# Side-chain recognition in a minibinder for glucose-1-phosphate adenylyltransferase

The target is glucose-1-phosphate adenylyltransferase from green plants, possibly a single domain of it: MGADYYETEADKRFLAAKGSVPIGIGRNSHIKRAIVDKNARIGENVKIINSDNVQEAARETQGYFIKSGIVTVIKDALIPSGTVI

The starting minibinder is: SKAEVLEIVPKLSPDTREGILALVEQFPEAVDDEEFVIVDDPPKGVVILRLSDGREYRYRRRHQ

Backbone model:
Amino acid sequence: MGADYYETEADKRFLAAKGSVPIGIGRNSHIKRAIVDKNARIGENVKIINSDNVQEAARETQGYFIKSGIVTVIKDALIPSGTVI
Amino acid sequence: SKAEVLEIVPKLSPDTREGILALVEQFPEAVDDEEFVIVDDPPKGVVILRLSDGREYRYRRRHQ
Repeated sequence: MGADYYETEADKRFLAAKGSVPIGIGRNSHIKRAIVDKNARIGENVKIINSDNVQEAARETQGYFIKSGIVTVIKDALIPSGTVI
Repeated sequence: SKAEVLEIVPKLSPDTREGILALVEQFPEAVDDEEFVIVDDPPKGVVILRLSDGREYRYRRRHQ
């Protein structure tokens, strides 16, 4: 799935001017073996790939957790642009 | 695996849970894919399960 969720140039400019990440998955982001709960705001150039194959992690304060090697982005979470998980 | 996803389901929002349960019951082999992704897309009213080869399975919520 590409980065087209909020696709208009006007929408992108408006959200960038307000300093916010829109609901959805930003440009150039790559996600594997993951569950994205509703209203998650995943920025641009995010990699959710778990390259270290972490089996469990309690990172709820950062908007996600890992269980059985599956990364779960929590409802309403913000994953800033450039994040690598 | 289906068992691994079902272990996560209780931690999810209720309507995302509904969509995921429907998808993994109908397509359990899809979550054996090493790169599967499940996304709840509320603006479209769907939960989408995508595989590494580009196949998608969608659960559409009822509107009535």

All structures here are predicted, and each outcome comes from comparing computed interfaces rather than from measurement.

## The loops and strands facing target residues 23 to 38

The first mutant combines L12E, V39L and E56D, and it ranks worse than its parent, the starting design. The binder's Leu12 lies in a loop against the target's Ile35 and Asp37. Glutamate gives up that packing and makes a backbone hydrogen bond to the target's Lys75 instead. In the binder's first strand, Val39 rests on the target's Val36, whereas leucine only grazes Val36 and Ile25. Position 56 has no lasting contact. The binder's Glu4, Lys11 and Ser13 also lose interactions. A carboxylate seems ill suited to a site between a hydrocarbon and another acid, although the mutations cannot be judged separately.

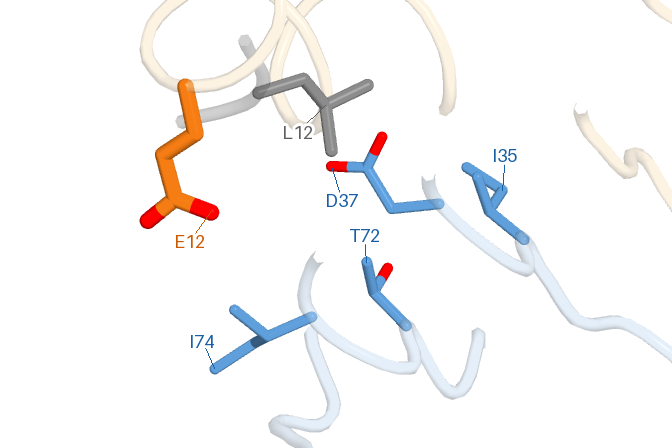
L12E near the target's Ile35, Asp37, Thr72 and Ile74, with the old side chain gray, the new one orange and target residues blue. The close-ups each come from a single predicted structure, whose polar contacts are dashed; a bond that most other predictions lack is treated as absent in the text.

With P43D, I48V and S52D together, predicted affinity is essentially unchanged. None of these loop and second-strand positions holds a steady contact with the target, before or after. The binder's Ser13 and Pro42 come away from the target's Lys38 at no evident cost, and the starting design remains the parent.

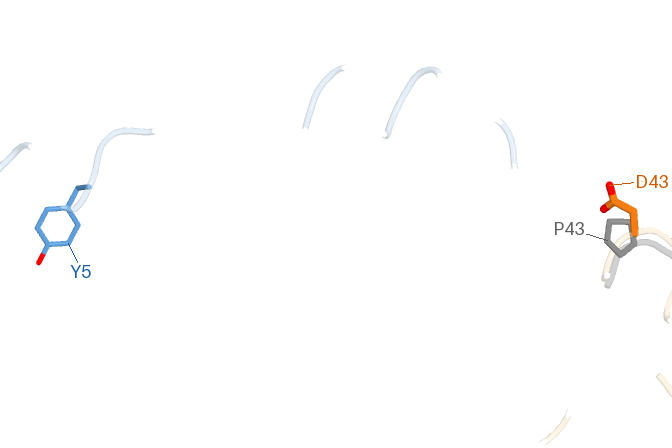
P43D with the target's Tyr5.

P43R alone makes computed binding go up. Where proline makes no stable contact, arginine hydrogen-bonds to the backbone of the target's Ile23, although the neighboring binder residue, Pro42, leaves the target's Lys38. A long side chain tipped with hydrogen-bond donors can plausibly reach a backbone carbonyl that proline and aspartate cannot use. This mutant becomes the parent.

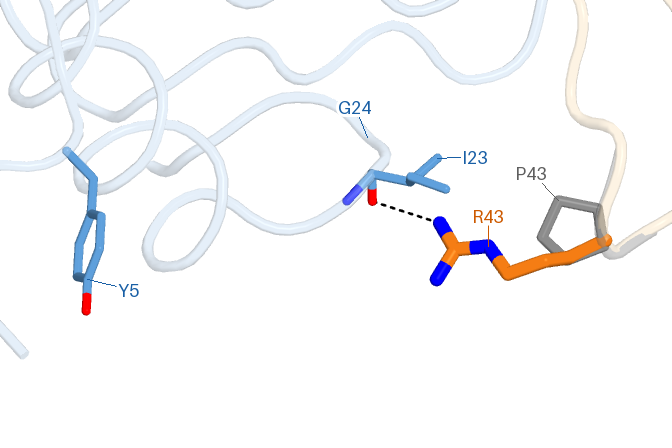
P43R with the target's Tyr5, Ile23 and Gly24.

The predicted effect of E4D, T16Y and I38V together is negative. In the binder's first helix, the shorter Asp4 stays against the target's Ser68 and hydrogen-bonds to it, but loses the salt bridge to Arg33. In the second helix, Tyr16 trades threonine's hydrogen bond with the target's Asp37 for one with the Val36 backbone, and spreads across Ile35, Val36 and Asp37. The binder's Val38 keeps isoleucine's contacts, pairing with the backbone of the target's Ala34 and Val36 and touching Ile35. Farther along the binder strand, however, Asp40 loses its backbone bond to Val36. Weaker strand pairing may contribute, but the responsible mutation is not isolated.

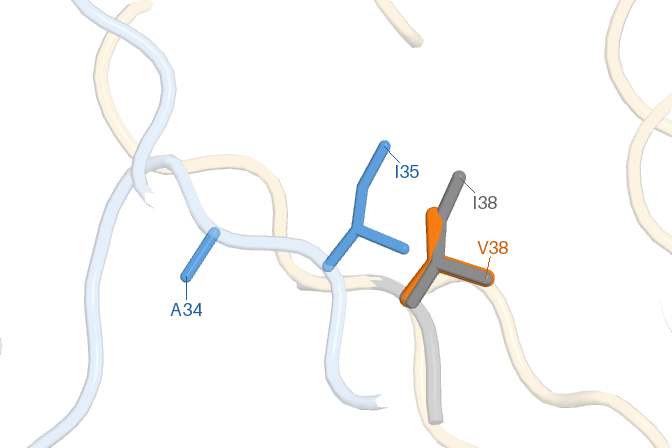
I38V with the target's Ala34 and Ile35.

E35Y, in the loop leading into the binder's first strand, decreases predicted affinity. Glutamate and tyrosine both lie against the target's Lys32, so the contacts offer no clear explanation. The parent keeps Glu35.

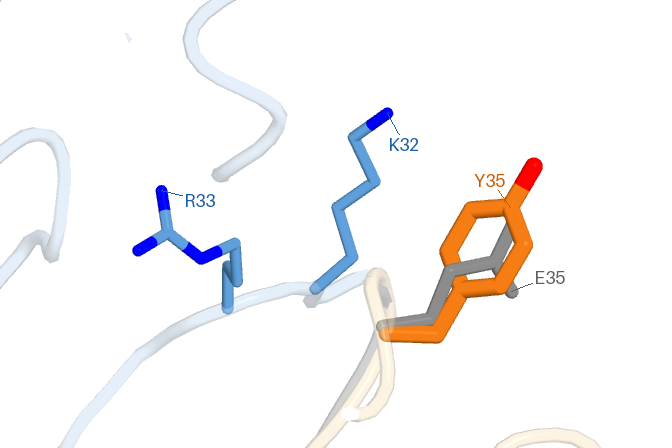
E35Y with the target's Lys32 and Arg33, the old binder overlaid on the new pose.

When T16Y is made by itself, computed binding goes down. Tyrosine again covers the target's Ile35, Val36 and Asp37 and bonds to the Val36 backbone, giving up the hydrogen bond to Asp37. The broader contact apparently fails to repay the loss of a small hydroxyl group well placed beside a carboxylate. This mutation could also account for some of the triple mutant's decline, and Thr16 stays.

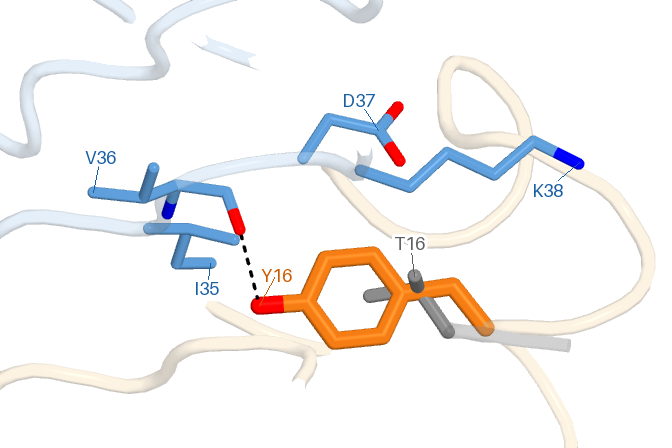
T16Y with the target's Ile35, Val36, Asp37 and Lys38.

The L49I mutant ranks level with the parent and is set aside. Neither isomer engages the target from this site in the binder's second strand. The binder's Phe36 stops leaning on the target's Arg33, with no apparent penalty.

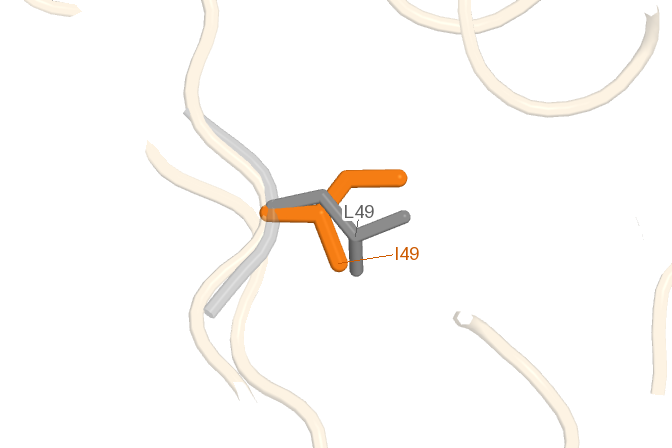
L49I, with no target residue close enough to be drawn.

Pairing E34P with D40N increases predicted affinity. The binder's loop position 34 only brushes the target's Arg33, whether glutamate or proline. In the first strand, Asp40 sits close to the like charge of the target's Asp37. Asparagine removes that opposition while keeping the backbone bond to Val36 and the packing against Lys38. Elsewhere in the binder, Ile20 settles onto the target's Ile35 and Ser13 leaves Lys38. Relief of repulsion is a reasonable explanation, though proline may also help by stiffening the loop. Both mutations pass into the new parent.

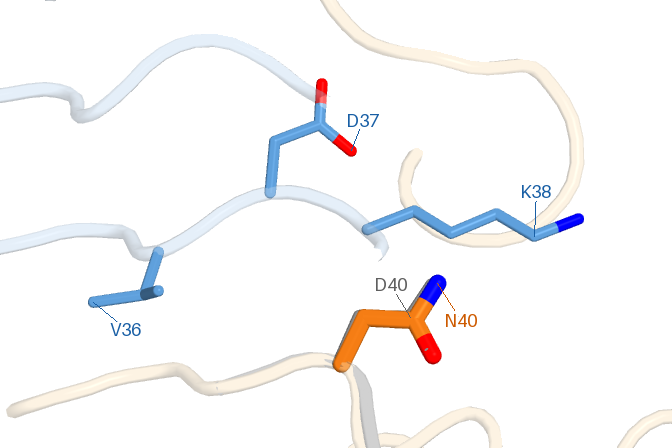
D40N with the target's Val36, Asp37 and Lys38.

## The first helix and the loops around the paired strand

K11Y with R62P leaves computed binding about where it was. In the binder's first helix, Lys11 lies on the target's Phe65, and tyrosine extends that contact to Lys67. The binder's Glu7 gains a hydrogen bond to the target's Ser68, while position 62 stays uninvolved. The added contacts bring no clear predicted benefit, and the parent stands.

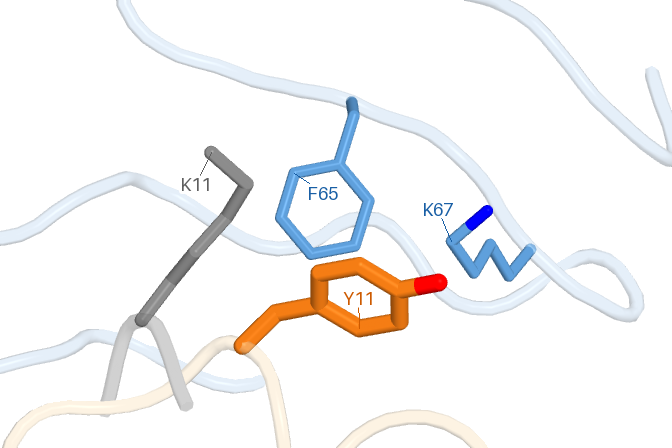
K11Y with the target's Phe65 and Lys67.

The predicted effect of S1G is neutral, so it is not retained. The binder's N-terminal residue has no persistent target contact in either form. The salt bridge from the binder's Glu4 to the target's Arg33 disappears, suggesting that it contributes little.

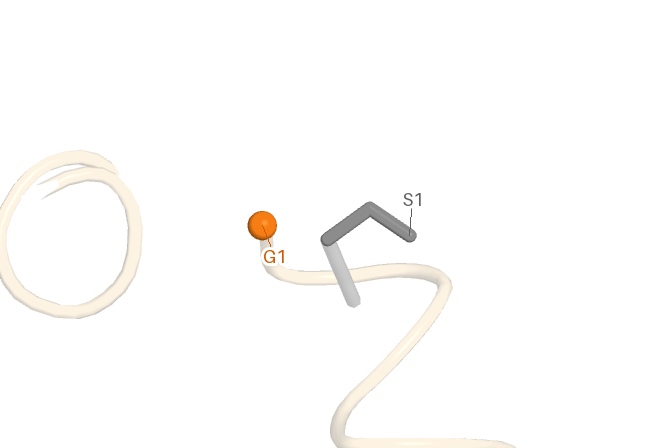
S1G, with no target residue near enough to show.

Combining F36S, I38K and R50I makes predicted affinity decrease sharply. The binder's Phe36 packs against the target's Ile70, and its backbone hydrogen-bonds with Arg33 and Ala34. Serine keeps only a glancing contact with the latter two. Lysine at binder position 38 preserves the strand pairing and the contact with the target's Ile35, but brings a charge to a nonpolar surface. R50I removes a faint contact with the target's Ile31. The binder's Glu35 shifts from the target's Lys32 to pair with the Arg33 backbone, and Glu4 loses its salt bridge. Loss of the aromatic anchor is a likely cause, although these mutations are only tested together. None is kept.

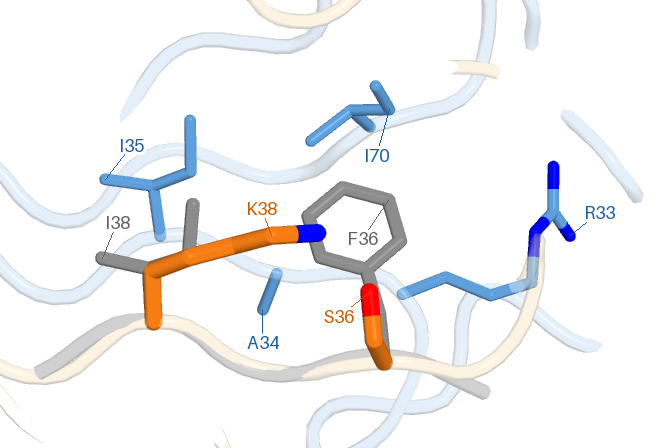
I38K and F36S with the target's Arg33, Ala34, Ile35 and Ile70.

F27Y ranks much the same as the parent, which stays in place. The added hydroxyl sits on a binder loop that has no steady contact with the target in either version.

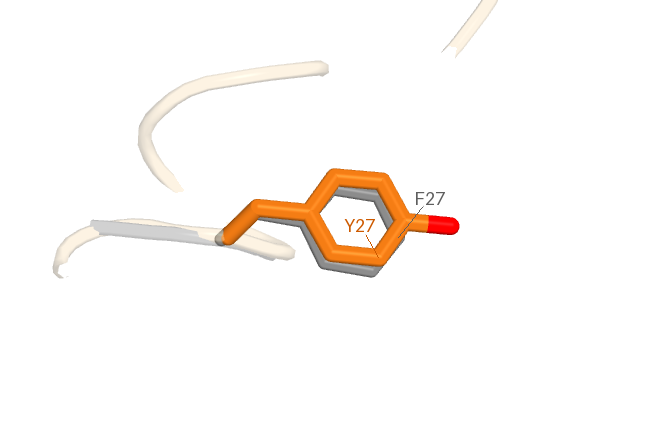
F27Y, with no target residue within drawing distance.

On its own, K11Y produces no appreciable change in predicted affinity and is not adopted. The ring again touches the target's Phe65 and Lys67, while the binder's Glu7 stops packing against Lys67. One contact may simply substitute for another.

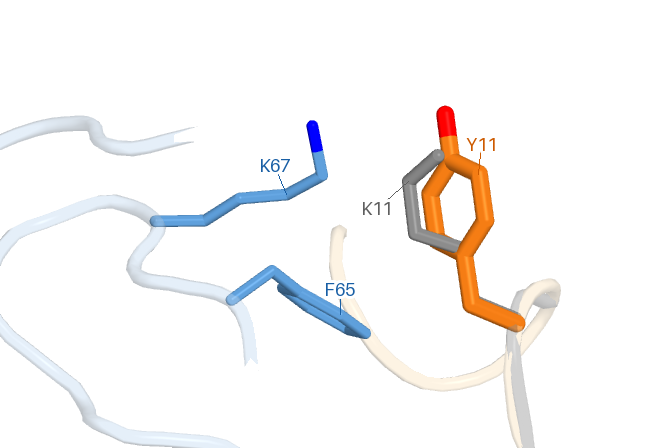
K11Y as a single mutation, with the target's Phe65 and Lys67.

Computed binding also holds steady with E4A. Alanine cannot form glutamate's salt bridge to the target's Arg33, and it only skims Ser68 and Ile70. The ion pair again looks dispensable, as those open to water often are. The parent is unchanged.

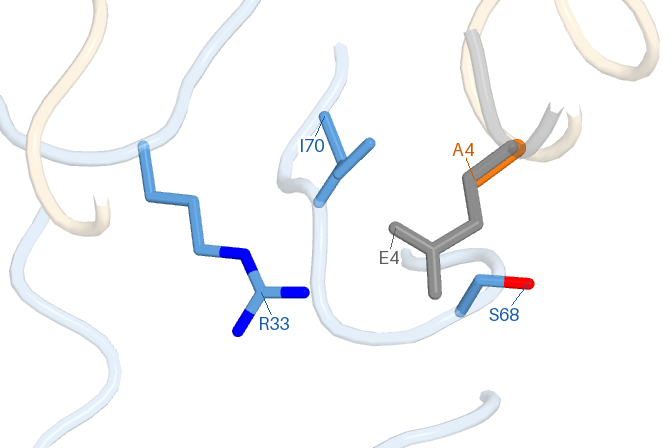
E4A with the target's Arg33, Ser68 and Ile70.

For S1G, K11Y and P42S together, the predicted effect is positive. The binder's Gly1 makes no lasting contact, and Tyr11 lies on the target's Phe65 and Lys67 as before. In the loop after the first strand, Ser42 keeps proline's packing against the target's Lys38 and adds a hydrogen bond to Asn39. The binder's Glu4 loses its salt bridge, and Glu7 its packing on Lys67. Because S1G and K11Y are each neutral alone, the serine is the likeliest contributor, but a joint effect cannot be excluded. All three are carried forward.

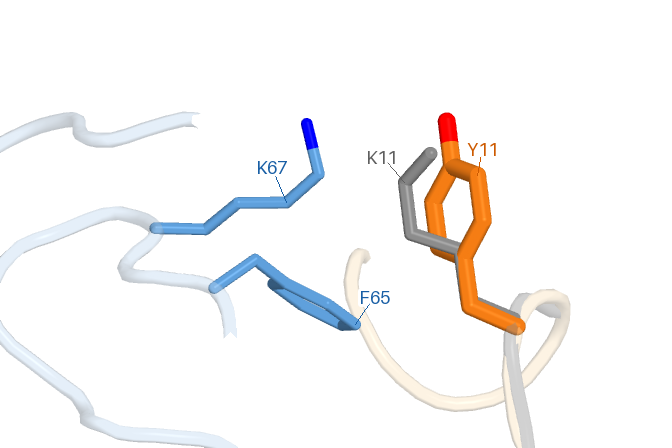
K11Y in the triple mutant, with the target's Phe65 and Lys67.

The charge reversal E35R ranks alongside the parent and does not replace it. Arginine still packs on the target's Lys32, but a salt bridge gives way to neighboring positive charges. Charge therefore seems to matter little here, and is unlikely to explain the earlier decline with tyrosine.

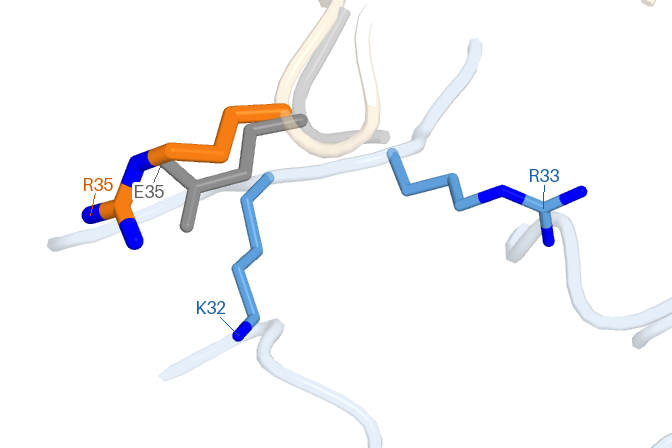
E35R with the target's Lys32 and Arg33.

## The interface as a whole

The best design carries S1G, K11Y, E34P, D40N, P42S and P43R. It ranks far better than the starting design, and its interface is predicted with confidence.

Its sequence is: GKAEVLEIVPYLSPDTREGILALVEQFPEAVDDPEFVIVNDSRKGVVILRLSDGREYRYRRRHQ

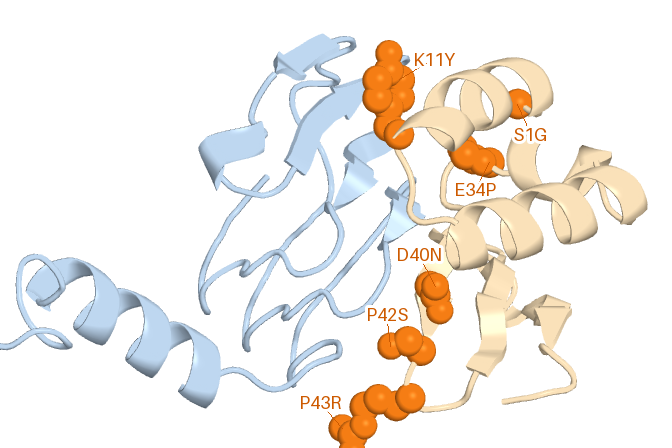
The final complex, with the target pale blue, the binder pale orange and side chains that differ from the start as orange spheres.

The predictions favor a binder whose residues 36 to 40 pair backbone to backbone with the target's Arg33, Ala34 and Val36. Nonpolar side chains surround this pairing. The binder's Phe36 meets the target's Ile70, Val37 meets Ile31 and Lys32, and Val39 meets Val36. The binder's Ile8, Leu12, Ile20 and Ile38 gather on the target's Ile35, with Ile8 also reaching Phe65, Lys67, Ile70 and Thr72.

Around the target's Asp37 to Asn39, the models favor compact polar groups. The binder's Ser13 and Thr16 hydrogen-bond to Asp37, Asp15 forms a salt bridge with Lys38, Asn40 pairs without an opposing charge, and Ser42 reaches Asn39. Arginine is favored at binder position 43, although its bond to the target's Ile23 is not a steady feature of the final model. The salt bridges from binder positions 4 and 35 appear optional.

The predictions argue against tyrosine at binder positions 16 and 35. With less certainty, since the evidence comes from combined mutations, they also discourage acids at 12 and 40, a small polar residue at 36 and a charge at 38.